Client: The target is a bacterial UPF0033 domain-containing protein: MIKIDCLGYSCPIPVIKLKQKHSLIMEGEEILLVTDHNLAVENIEYYCNLNKFKCSSEEVIDGVWEITISK

The starting antibody Fv, numbered sequentially along each chain, is: VH: EVQLVQSGAEVKKPGSSVKVSCKASGGSLSLKASSWVRQAPGQGLEWMGAIILALGVINYAQKFQGRVTITADESTSTAYMELSSLRSEDTAVYYCARTPYKPDQTAYWGQGTLVTVSS VL: NFMLTQPHSVSESPGKTVTISCTRSSGDIGLHYVQWYQQRPGSAPTTVIYEDSKRPSGVPDRFSGSIDSSSNSASLTISGLKTEDEADYYCQSSDVFTPLGIFGGGTKLTVL

Co-folded model of the target and the binder:
Amino acid sequence: MIKIDCLGYSCPIPVIKLKQKHSLIMEGEEILLVTDHNLAVENIEYYCNLNKFKCSSEEVIDGVWEITISK
Amino acid sequence: EVQLVQSGAEVKKPGSSVKVSCKASGGSLSLKASSWVRQAPGQGLEWMGAIILALGVINYAQKFQGRVTITADESTSTAYMELSSLRSEDTAVYYCARTPYKPDQTAYWGQGTLVTVSS
Amino acid sequence: NFMLTQPHSVSESPGKTVTISCTRSSGDIGLHYVQWYQQRPGSAPTTVIYEDSKRPSGVPDRFSGSIDSSSNSASLTISGLKTEDEADYYCQSSDVFTPLGIFGGGTKLTVL
């Protein structure tokens, strides 16, 4: 599992950092991304939908989301 | 209910430019991705490019690279497509389309804008 | 950088079943969603299948979509053909960063 810490980053930076791992996701790696921007969750869900990636999100504390991405 | 409303038909001379607008209204559909597709008379659908704000990407079909510019104004929920150096072969209906933000939703299409290029 | 190839035309009688193919030239068709659009003359395209096999509200269940990884193709199947199904049909698929990207050349369906 690869962790991507996106706390404090605004859109589109969190999805850009996820895109840098695209080939690793295709190889079967699981990604855990952490963000404090609700719009980043939506953008990452869009990216996952375009690529048929599994994507689940959870607000783990107020204003902080963990997103799990896999093939 | 989301509606995509495009600007009206235009008649252009060869060598000029055209800028078509596409405004979203109604519903909660975000302007996160806008695609532009054209259809010449009697021909199929041809993808021109997209602006994908959700991914931080603007992507153009190679055929239109250098002639097409796609922009968006999120504050007005409007996307724009500008095609320069117009030729008679650019006579077509130009459609905007938007993909929804969420899975399990379909794309929305504008009504189309006829652009006629004649001398 | 891929093409989607469809037959130029297909025809079939009312009440019968037709299948329209859509073959992807490179890359695995299964890695991105396929959409199917119906277009009548003078009208904008409308979606009949999205996300490979899902139907929008108002599209009858006689429309179905499928993916065949072994032939790298998608198919639109219309059963119980009606004269109102006579239209042009386009498949569409994407790459990583091309939503509403590449279209097939279109198939004219005639209901005889």
């Amino acid at each position: 599992m690869i962790k991507i810490d996106c706390l404090g980053y605004s859109c589109p930076i969190p999805v850009i950092k996820l895109k840098q791992k695209h080939s690793l996701i295709m190889e079967g790696e699981e990604i855990l991304l952490v963000t404090d921007h609700n719009l980043a969750v939506e953008n990452i869900e869009y990216y996952c939908n375009l690529n048929k990636f599994k994507c689940s999100s959870e607000e783990v504390i107020d204003g902080v989301w963990e997103i799990t991405i896999s093939k | 209910e989301v509606q995509l409303v495009q600007s009206g038909a235009e008649v252009k001379k060869p060598g000029s430019s055209v800028k078509v607008s596409c405004k979203a209204s109604g519903g909660s559909l975000s302007l996160k991705a806008s695609s532009w597709v054209r259809q010449a008379p009697g021909q199929g659908l041809e993808w021109m490019g997209a602006i994908i704000l959700a991914l931080g990407v603007i992507n153009y079909a190679q055929k239109f690279q250098g002639r097409v510019t796609i922009t968006a104004d999120e504050s007005t929920s409007t996307a724009y497509m500008e095609l320069s150096s117009l030729r008679s072969e650019d006579t077509a209906v130009y459609y905007c389309a938007r993909t929804p933000y969420k899975p399990d939703q379909t794309a929305y299409w504008g009504q189309g804008t006829l652009v006629t290029v004649s001398s | 950088n891929f093409m989607l190839t469809q037959p130029h035309s297909v025809s079939e009688s009312p009440g019968k079943t037709v299948t329209i193919s859509c073959t992807r030239s490179s890359g695995d068709i299964g890695l991105h969603y396929v959409q199917w659009y119906q277009q009548r003359p003078g009208s904008a395209p409308t979606t009949v299948i999205y996300e490979d096999s899902k139907r929008p509200s108002g599209v009858p269940d006689r429309f179905s979509g499928s993916i065949d990884s072994s032939s790298n193709s998608a198919s639109l199947t219309i059963s119980g053909l009606k004269t109102e199904d006579e239209a042009d049909y386009y498949c569409q698929s994407s790459d990583v960063f091309t939503p509403l990207g590449i279209f097939g050349g279109g198939t004219k369906l005639t209901v005889l």

Consultant: None of these binders has been made or tested; structures and binding effects alike are predictions.

Client: Could aspartate in place of light-chain Leu31 cost the binder some grip?

Consultant: No, the predicted grip tightens. Aspartate keeps leucine's contact with target Met26 and adds a salt bridge to target Lys71, which probably explains the gain. This becomes the template, the best design so far, on which the next round builds.

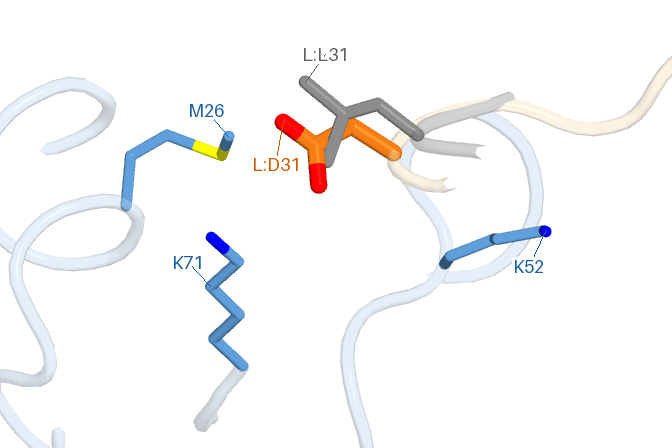
Aspartate (orange) in place of light-chain Leu31 (gray), with target Met26, Lys52 and Lys71 (blue). Throughout, dashed lines are the polar contacts of just the one model drawn; only those that persist from model to model count as bonds in the text.

Client: Would glutamate in place of both light-chain Gly30 and Asp52, with asparagine in place of light-chain Val96, compromise the hold?

Consultant: Yes, a weaker hold is expected. Both glutamates retain the bonds to target Lys52, and asparagine adds a hydrogen bond to target His22, so the contacts don't explain the decline.

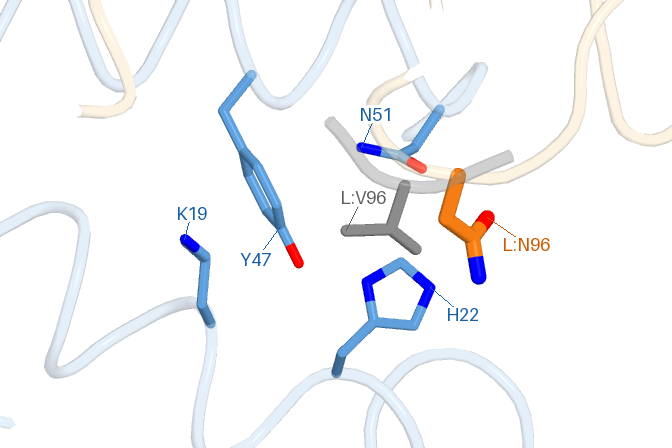
Asparagine in place of light-chain Val96, with target Lys19, His22 and Asn51.

Client: Is binding preserved, improved or reduced with phenylalanine in place of heavy-chain Leu55 and glutamate in place of heavy-chain Pro103?

Consultant: Improved, in the prediction. Phenylalanine covers target Val15, Tyr46 and Tyr47 as leucine does, and also reaches Leu50. Proline only grazes the target, and glutamate finds no lasting partner. A larger ring plausibly suits this hydrophobic patch, but neither replacement can be credited alone. Both enter the template.

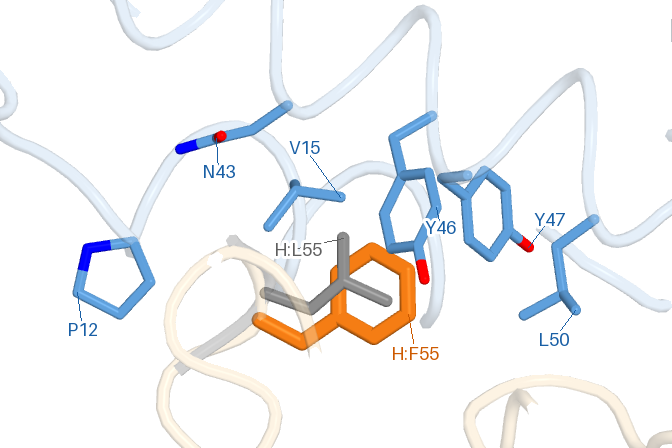
Phenylalanine in place of heavy-chain Leu55, with target Val15, Tyr46, Tyr47 and Leu50.

Client: Could aspartate in place of heavy-chain Lys32 loosen the grip?

Consultant: Yes, the modelled grip loosens. Lysine forms a salt bridge with target Glu42 and a hydrogen bond with target Asn43, whereas aspartate merely brushes target Tyr46. A negative charge near that glutamate may be unwelcome.

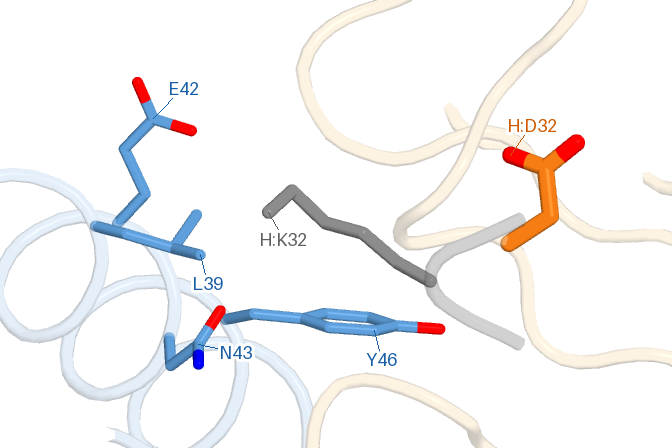
Aspartate in place of heavy-chain Lys32, with target Glu42, Asn43 and Tyr46.

Client: Would leucine in place of light-chain Pro99 weaken the hold?

Consultant: Yes, the predicted loss is large. Proline rests against target Tyr46 and Leu50, while leucine has no stable contact, and heavy-chain Lys32 loses its bonds too. The longer side chain may not fit this turn of the loop.

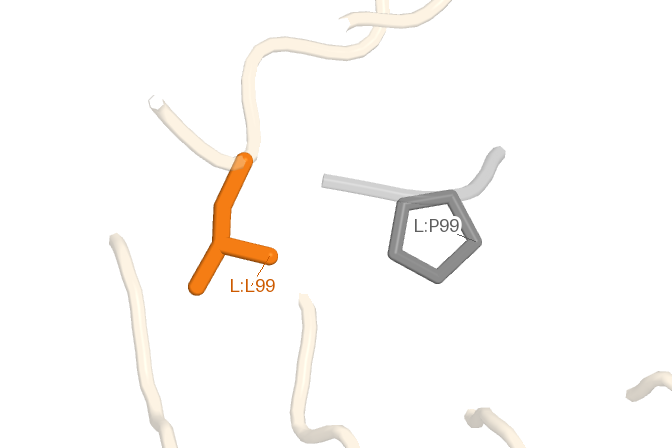
Leucine in place of light-chain Pro99, with the old binder overlaid on the new pose.

Client: How does binding fare with glutamine in place of heavy-chain Ala54, isoleucine in place of heavy-chain Phe55 and leucine in place of light-chain Phe97?

Consultant: Computed binding falls sharply. Glutamine keeps the backbone hydrogen bond to target Asn43 but loses alanine's packing there and on Tyr46. Isoleucine touches target Val15 and Asn43, giving up Tyr46, Tyr47 and Leu50. The light-chain leucine keeps the old contacts, so poorer heavy-chain packing is a plausible cause, though unproven.

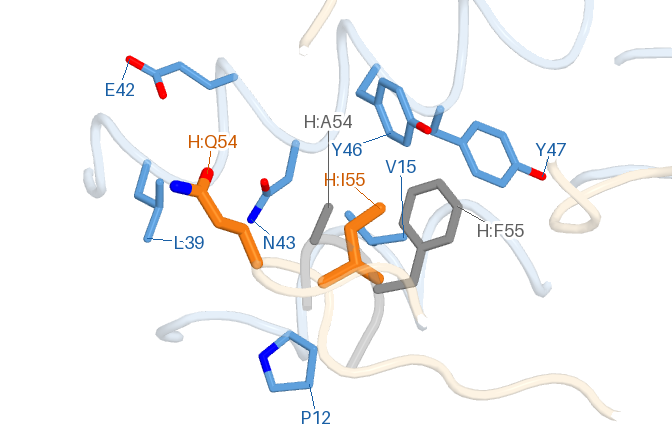
Glutamine and isoleucine in place of heavy-chain Ala54 and Phe55, with target Val15, Asn43 and Tyr46.

Client: Could glutamate in place of heavy-chain Ala54, with leucine in place of light-chain Asp31, cost some grip?

Consultant: Yes, much of the predicted grip goes, and the binder sits differently. Glutamate loses alanine's contacts with target Asn43 and Tyr46, and the light-chain leucine lands beside them instead. With the whole pose changed, blame is hard to assign.

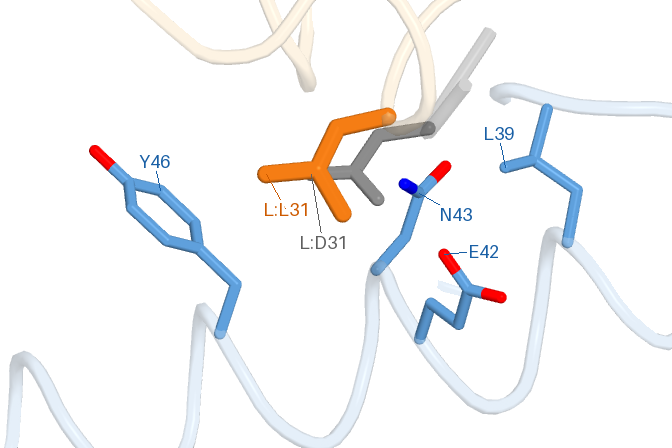
Leucine in place of light-chain Asp31, with target Glu42, Asn43 and Tyr46 and the old binder overlaid on the new pose.

Client: Would aspartate in place of light-chain Gly30 and glycine in place of light-chain Phe97 compromise the hold?

Consultant: Yes, the modelled hold weakens. Aspartate preserves the backbone bond to target Lys52, but glycine has no side chain to take over the ring's packing against target Lys19 and Tyr47. Neighboring light-chain Val96 also loses contacts, suggesting a less settled loop.

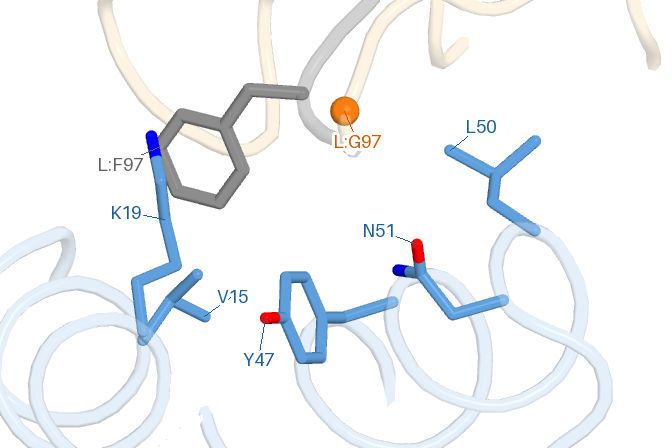
Glycine in place of light-chain Phe97, with target Lys19, Tyr47 and Asn51.

Client: Is binding preserved, improved or reduced with phenylalanine in place of heavy-chain Tyr101?

Consultant: Predicted binding is preserved. Removing the hydroxyl removes a hydrogen bond to the backbone of target Glu42, while the ring still lies against target Tyr46. That bond seems dispensable, though the template keeps its tyrosine.

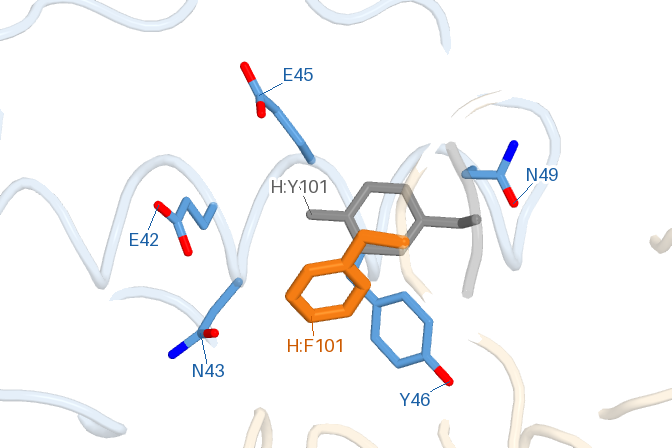
Phenylalanine in place of heavy-chain Tyr101, with target Glu42 and Tyr46.

Client: Could that same replacement, plus aspartate in place of heavy-chain Phe55 and leucine in place of light-chain Val96, loosen the grip?

Consultant: Yes, the computed grip loosens greatly. Aspartate abandons the packing on the target's hydrophobic patch, where burying a charge would be costly. Leucine loses valine's packing on target Lys19 and His22. Since the heavy-chain Tyr101 replacement is neutral alone, suspicion falls on these two.

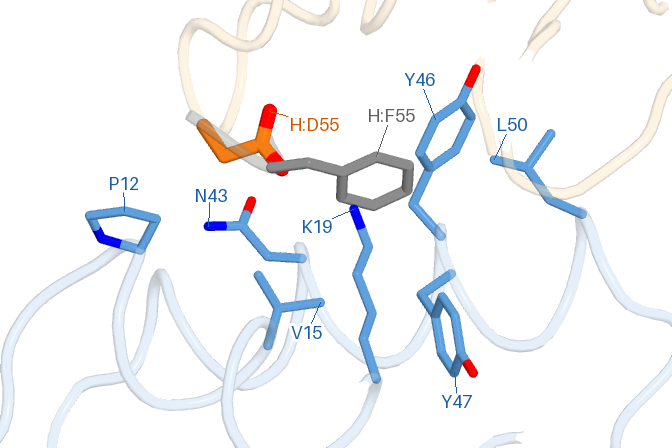
Aspartate in place of heavy-chain Phe55, with target Val15, Tyr46, Tyr47 and Leu50.

Client: Would glutamate in place of light-chain Asp95 compromise the hold?

Consultant: Yes, it is expected to. Aspartate only skims target Leu50 and Asn51, and glutamate makes no steady contact. Light-chain Val96 and Pro99 both lose contacts, so the extra length may disturb the loop.

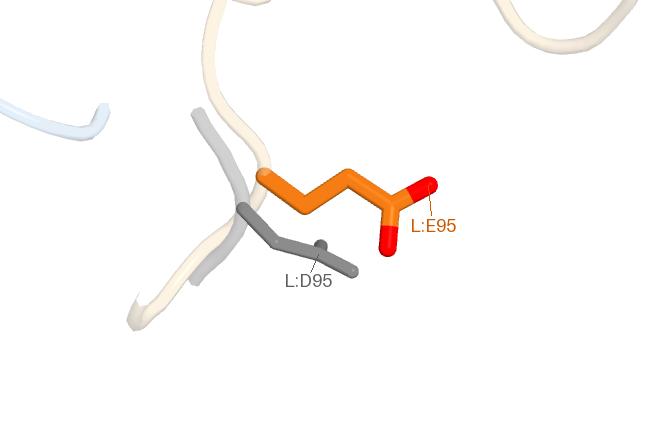
Glutamate in place of light-chain Asp95.

Client: What happens to binding with methionine in place of light-chain Thr98?

Consultant: It is predicted to drop. Threonine's faint touch on target Leu50 disappears, light-chain Val96 loses its backbone bond to target Asn51, and light-chain Pro99 leaves target Tyr46. Again the effect looks indirect, through the loop's shape.

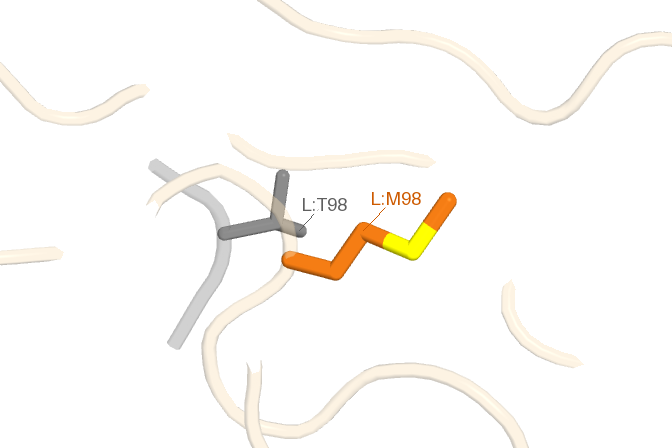
Methionine in place of light-chain Thr98.

Client: Could tryptophan in place of light-chain His32 and glutamate in place of light-chain Asp52 cost some grip?

Consultant: Yes, the modelled grip slackens. Histidine's hydrogen bond to the backbone of target Leu50 gives way to one from tryptophan to target Asn51, while glutamate keeps the salt bridge to target Lys52. Light-chain Val96 and Phe97 lose contacts, perhaps through crowding, though glutamate may share the blame.

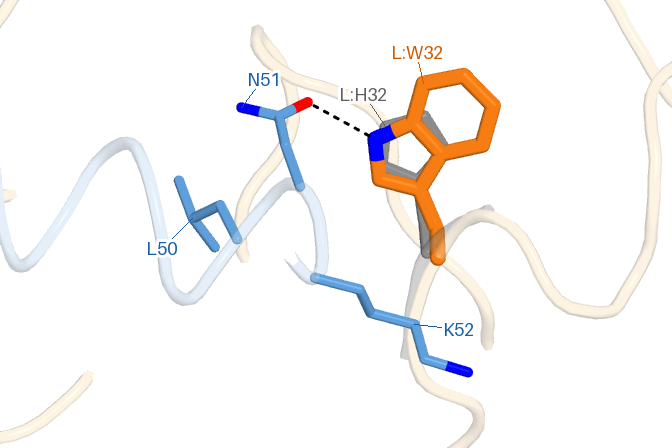
Tryptophan in place of light-chain His32, with target Leu50, Asn51 and Lys52.

Client: Would glutamine in place of light-chain Glu51 and tyrosine in place of light-chain Phe97 weaken the hold?

Consultant: Yes, according to the prediction. Glutamine, like glutamate, hardly reaches target Asn49. Tyrosine stays against target Lys19 but leaves Tyr47, so its polar hydroxyl may fit poorly there.

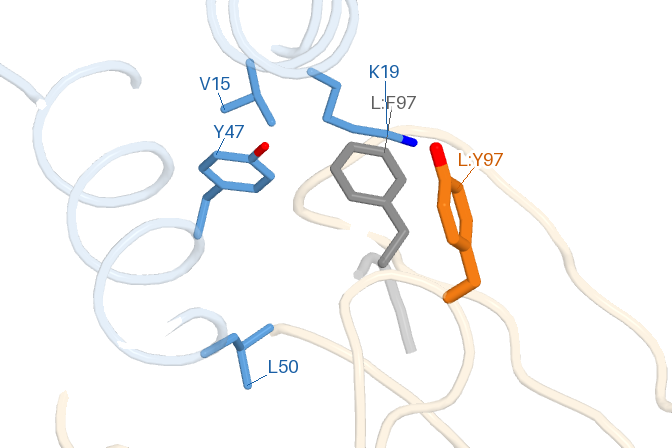
Tyrosine in place of light-chain Phe97, with target Lys19 and Tyr47.

Client: Is binding preserved, improved or reduced when that tyrosine comes with serine in place of light-chain His32?

Consultant: Reduced, as modelled. Serine seems too short to reproduce histidine's bond to target Leu50 or its packing on target Asn51, and tyrosine now has no lasting contact. Either loss could matter. The template is still the one from the third round.

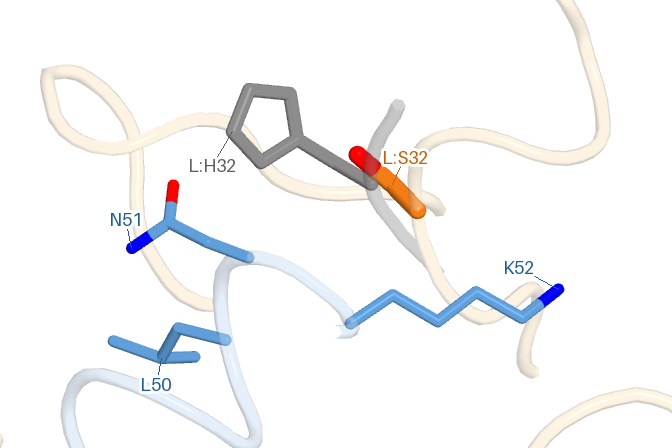
Serine in place of light-chain His32, with target Leu50, Asn51 and Lys52.

Client: Could serine in place of heavy-chain Lys32, leucine in place of heavy-chain Phe55 and phenylalanine in place of light-chain Leu100 cost some grip?

Consultant: No, the predicted grip tightens. Serine gives up lysine's bonds to target Glu42 and Asn43, but its heavy-chain neighbors engage: Leu31 packs against target Glu42 and Tyr46, and Ala33 makes a backbone bond to that tyrosine. The restored heavy-chain Leu55 covers target Val15, Asn43, Tyr46 and Tyr47, with a backbone bond to Lys19. It leaves target Leu50, which light-chain Phe100 now reaches from a previously idle position. The chains may share the hydrophobic surface better this way, although no single replacement is isolated. All three enter the template.

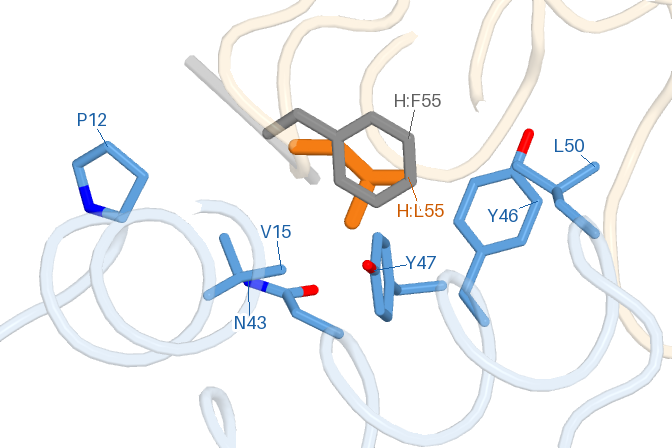
Leucine in place of heavy-chain Phe55, with target Val15, Asn43, Tyr46 and Tyr47.

Client: Would glycine in place of heavy-chain Ser32 and methionine in place of light-chain Phe97 compromise the hold?

Consultant: Unlikely; the computed hold stays about the same. Glycine grazes target Tyr46 as serine does, and methionine takes over the ring's current packing on target His22. Heavy-chain contacts gained and lost elsewhere may balance out. The template is unchanged.

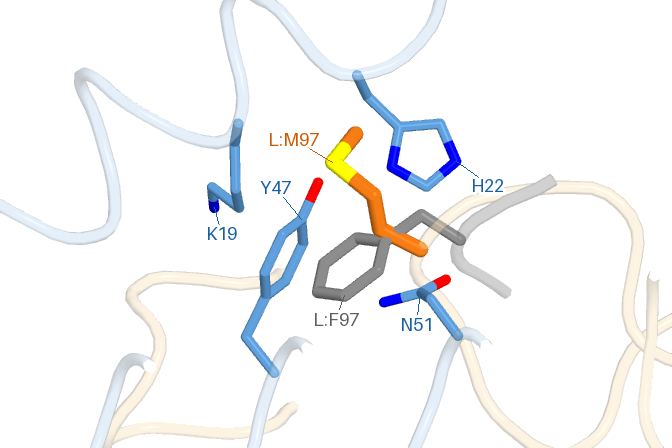
Methionine in place of light-chain Phe97, with target Lys19 and His22.

Client: Is binding preserved, improved or reduced with valine in place of light-chain Pro99?

Consultant: Preserved, in the prediction, although valine touches target Leu50 more lightly than proline. Compact valine may fit where leucine does not, but the templates also differ. Proline stays.

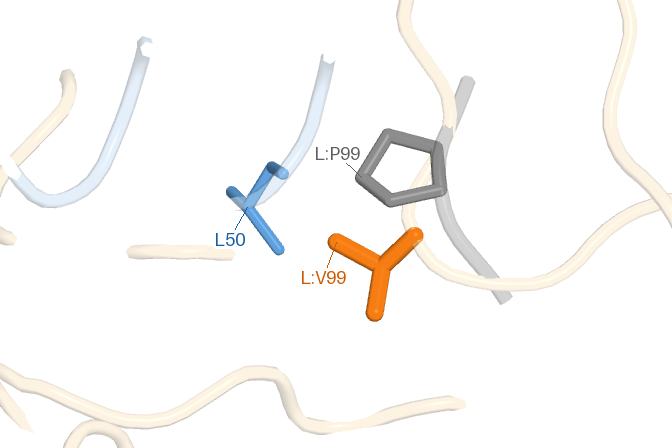
Valine in place of light-chain Pro99, with target Leu50.

Client: Which design comes out best overall?

Consultant: The template from the sixteenth round: VH: EVQLVQSGAEVKKPGSSVKVSCKASGGSLSLSASSWVRQAPGQGLEWMGAIILALGVINYAQKFQGRVTITADESTSTAYMELSSLRSEDTAVYYCARTPYKEDQTAYWGQGTLVTVSS VL: NFMLTQPHSVSESPGKTVTISCTRSSGDIGDHYVQWYQQRPGSAPTTVIYEDSKRPSGVPDRFSGSIDSSSNSASLTISGLKTEDEADYYCQSSDVFTPFGIFGGGTKLTVL

It differs from the start by heavy-chain Ser32 and Glu103 and light-chain Asp31 and Phe100. Its predicted binding is far better, with moderate confidence in the modelled interface.

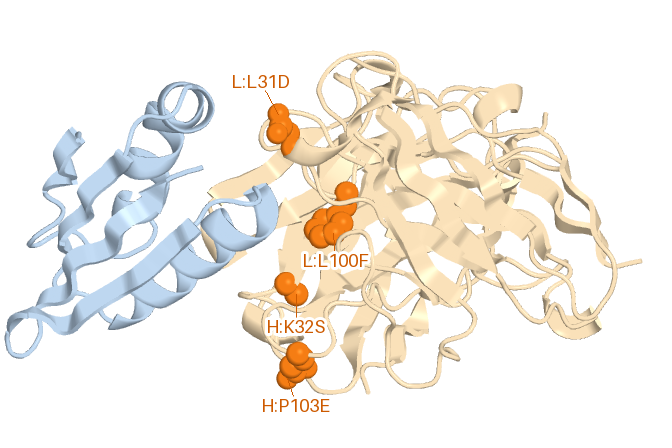
The final complex, with the target pale blue, the binder pale orange and side chains that differ from the start as orange spheres.

Client: What does this target want from a binder?

Consultant: The predictions favor hydrophobic cover on the target's helices at Val15, Tyr46, Tyr47 and Leu50. That means leucine or phenylalanine at heavy-chain 55, an aromatic ring at heavy-chain 101, and proline or valine at light-chain 99 beside Phe100. Light-chain Val96, with phenylalanine or methionine at 97, supplies nonpolar packing for target His22.

Around that patch, they favor complementary charges: light-chain Asp31 and Asp52 for target Lys71 and Lys52, and heavy-chain Lys102 for target Glu42.

They disfavor aspartate at heavy-chain 32 and longer side chains at light-chain 95, 98 and 99. Less certainly, since these replacements come in combinations, they favor keeping heavy-chain Ala54 small and light-chain His32 intact, and avoiding aspartate or isoleucine at heavy-chain 55 and glycine or tyrosine at light-chain 97.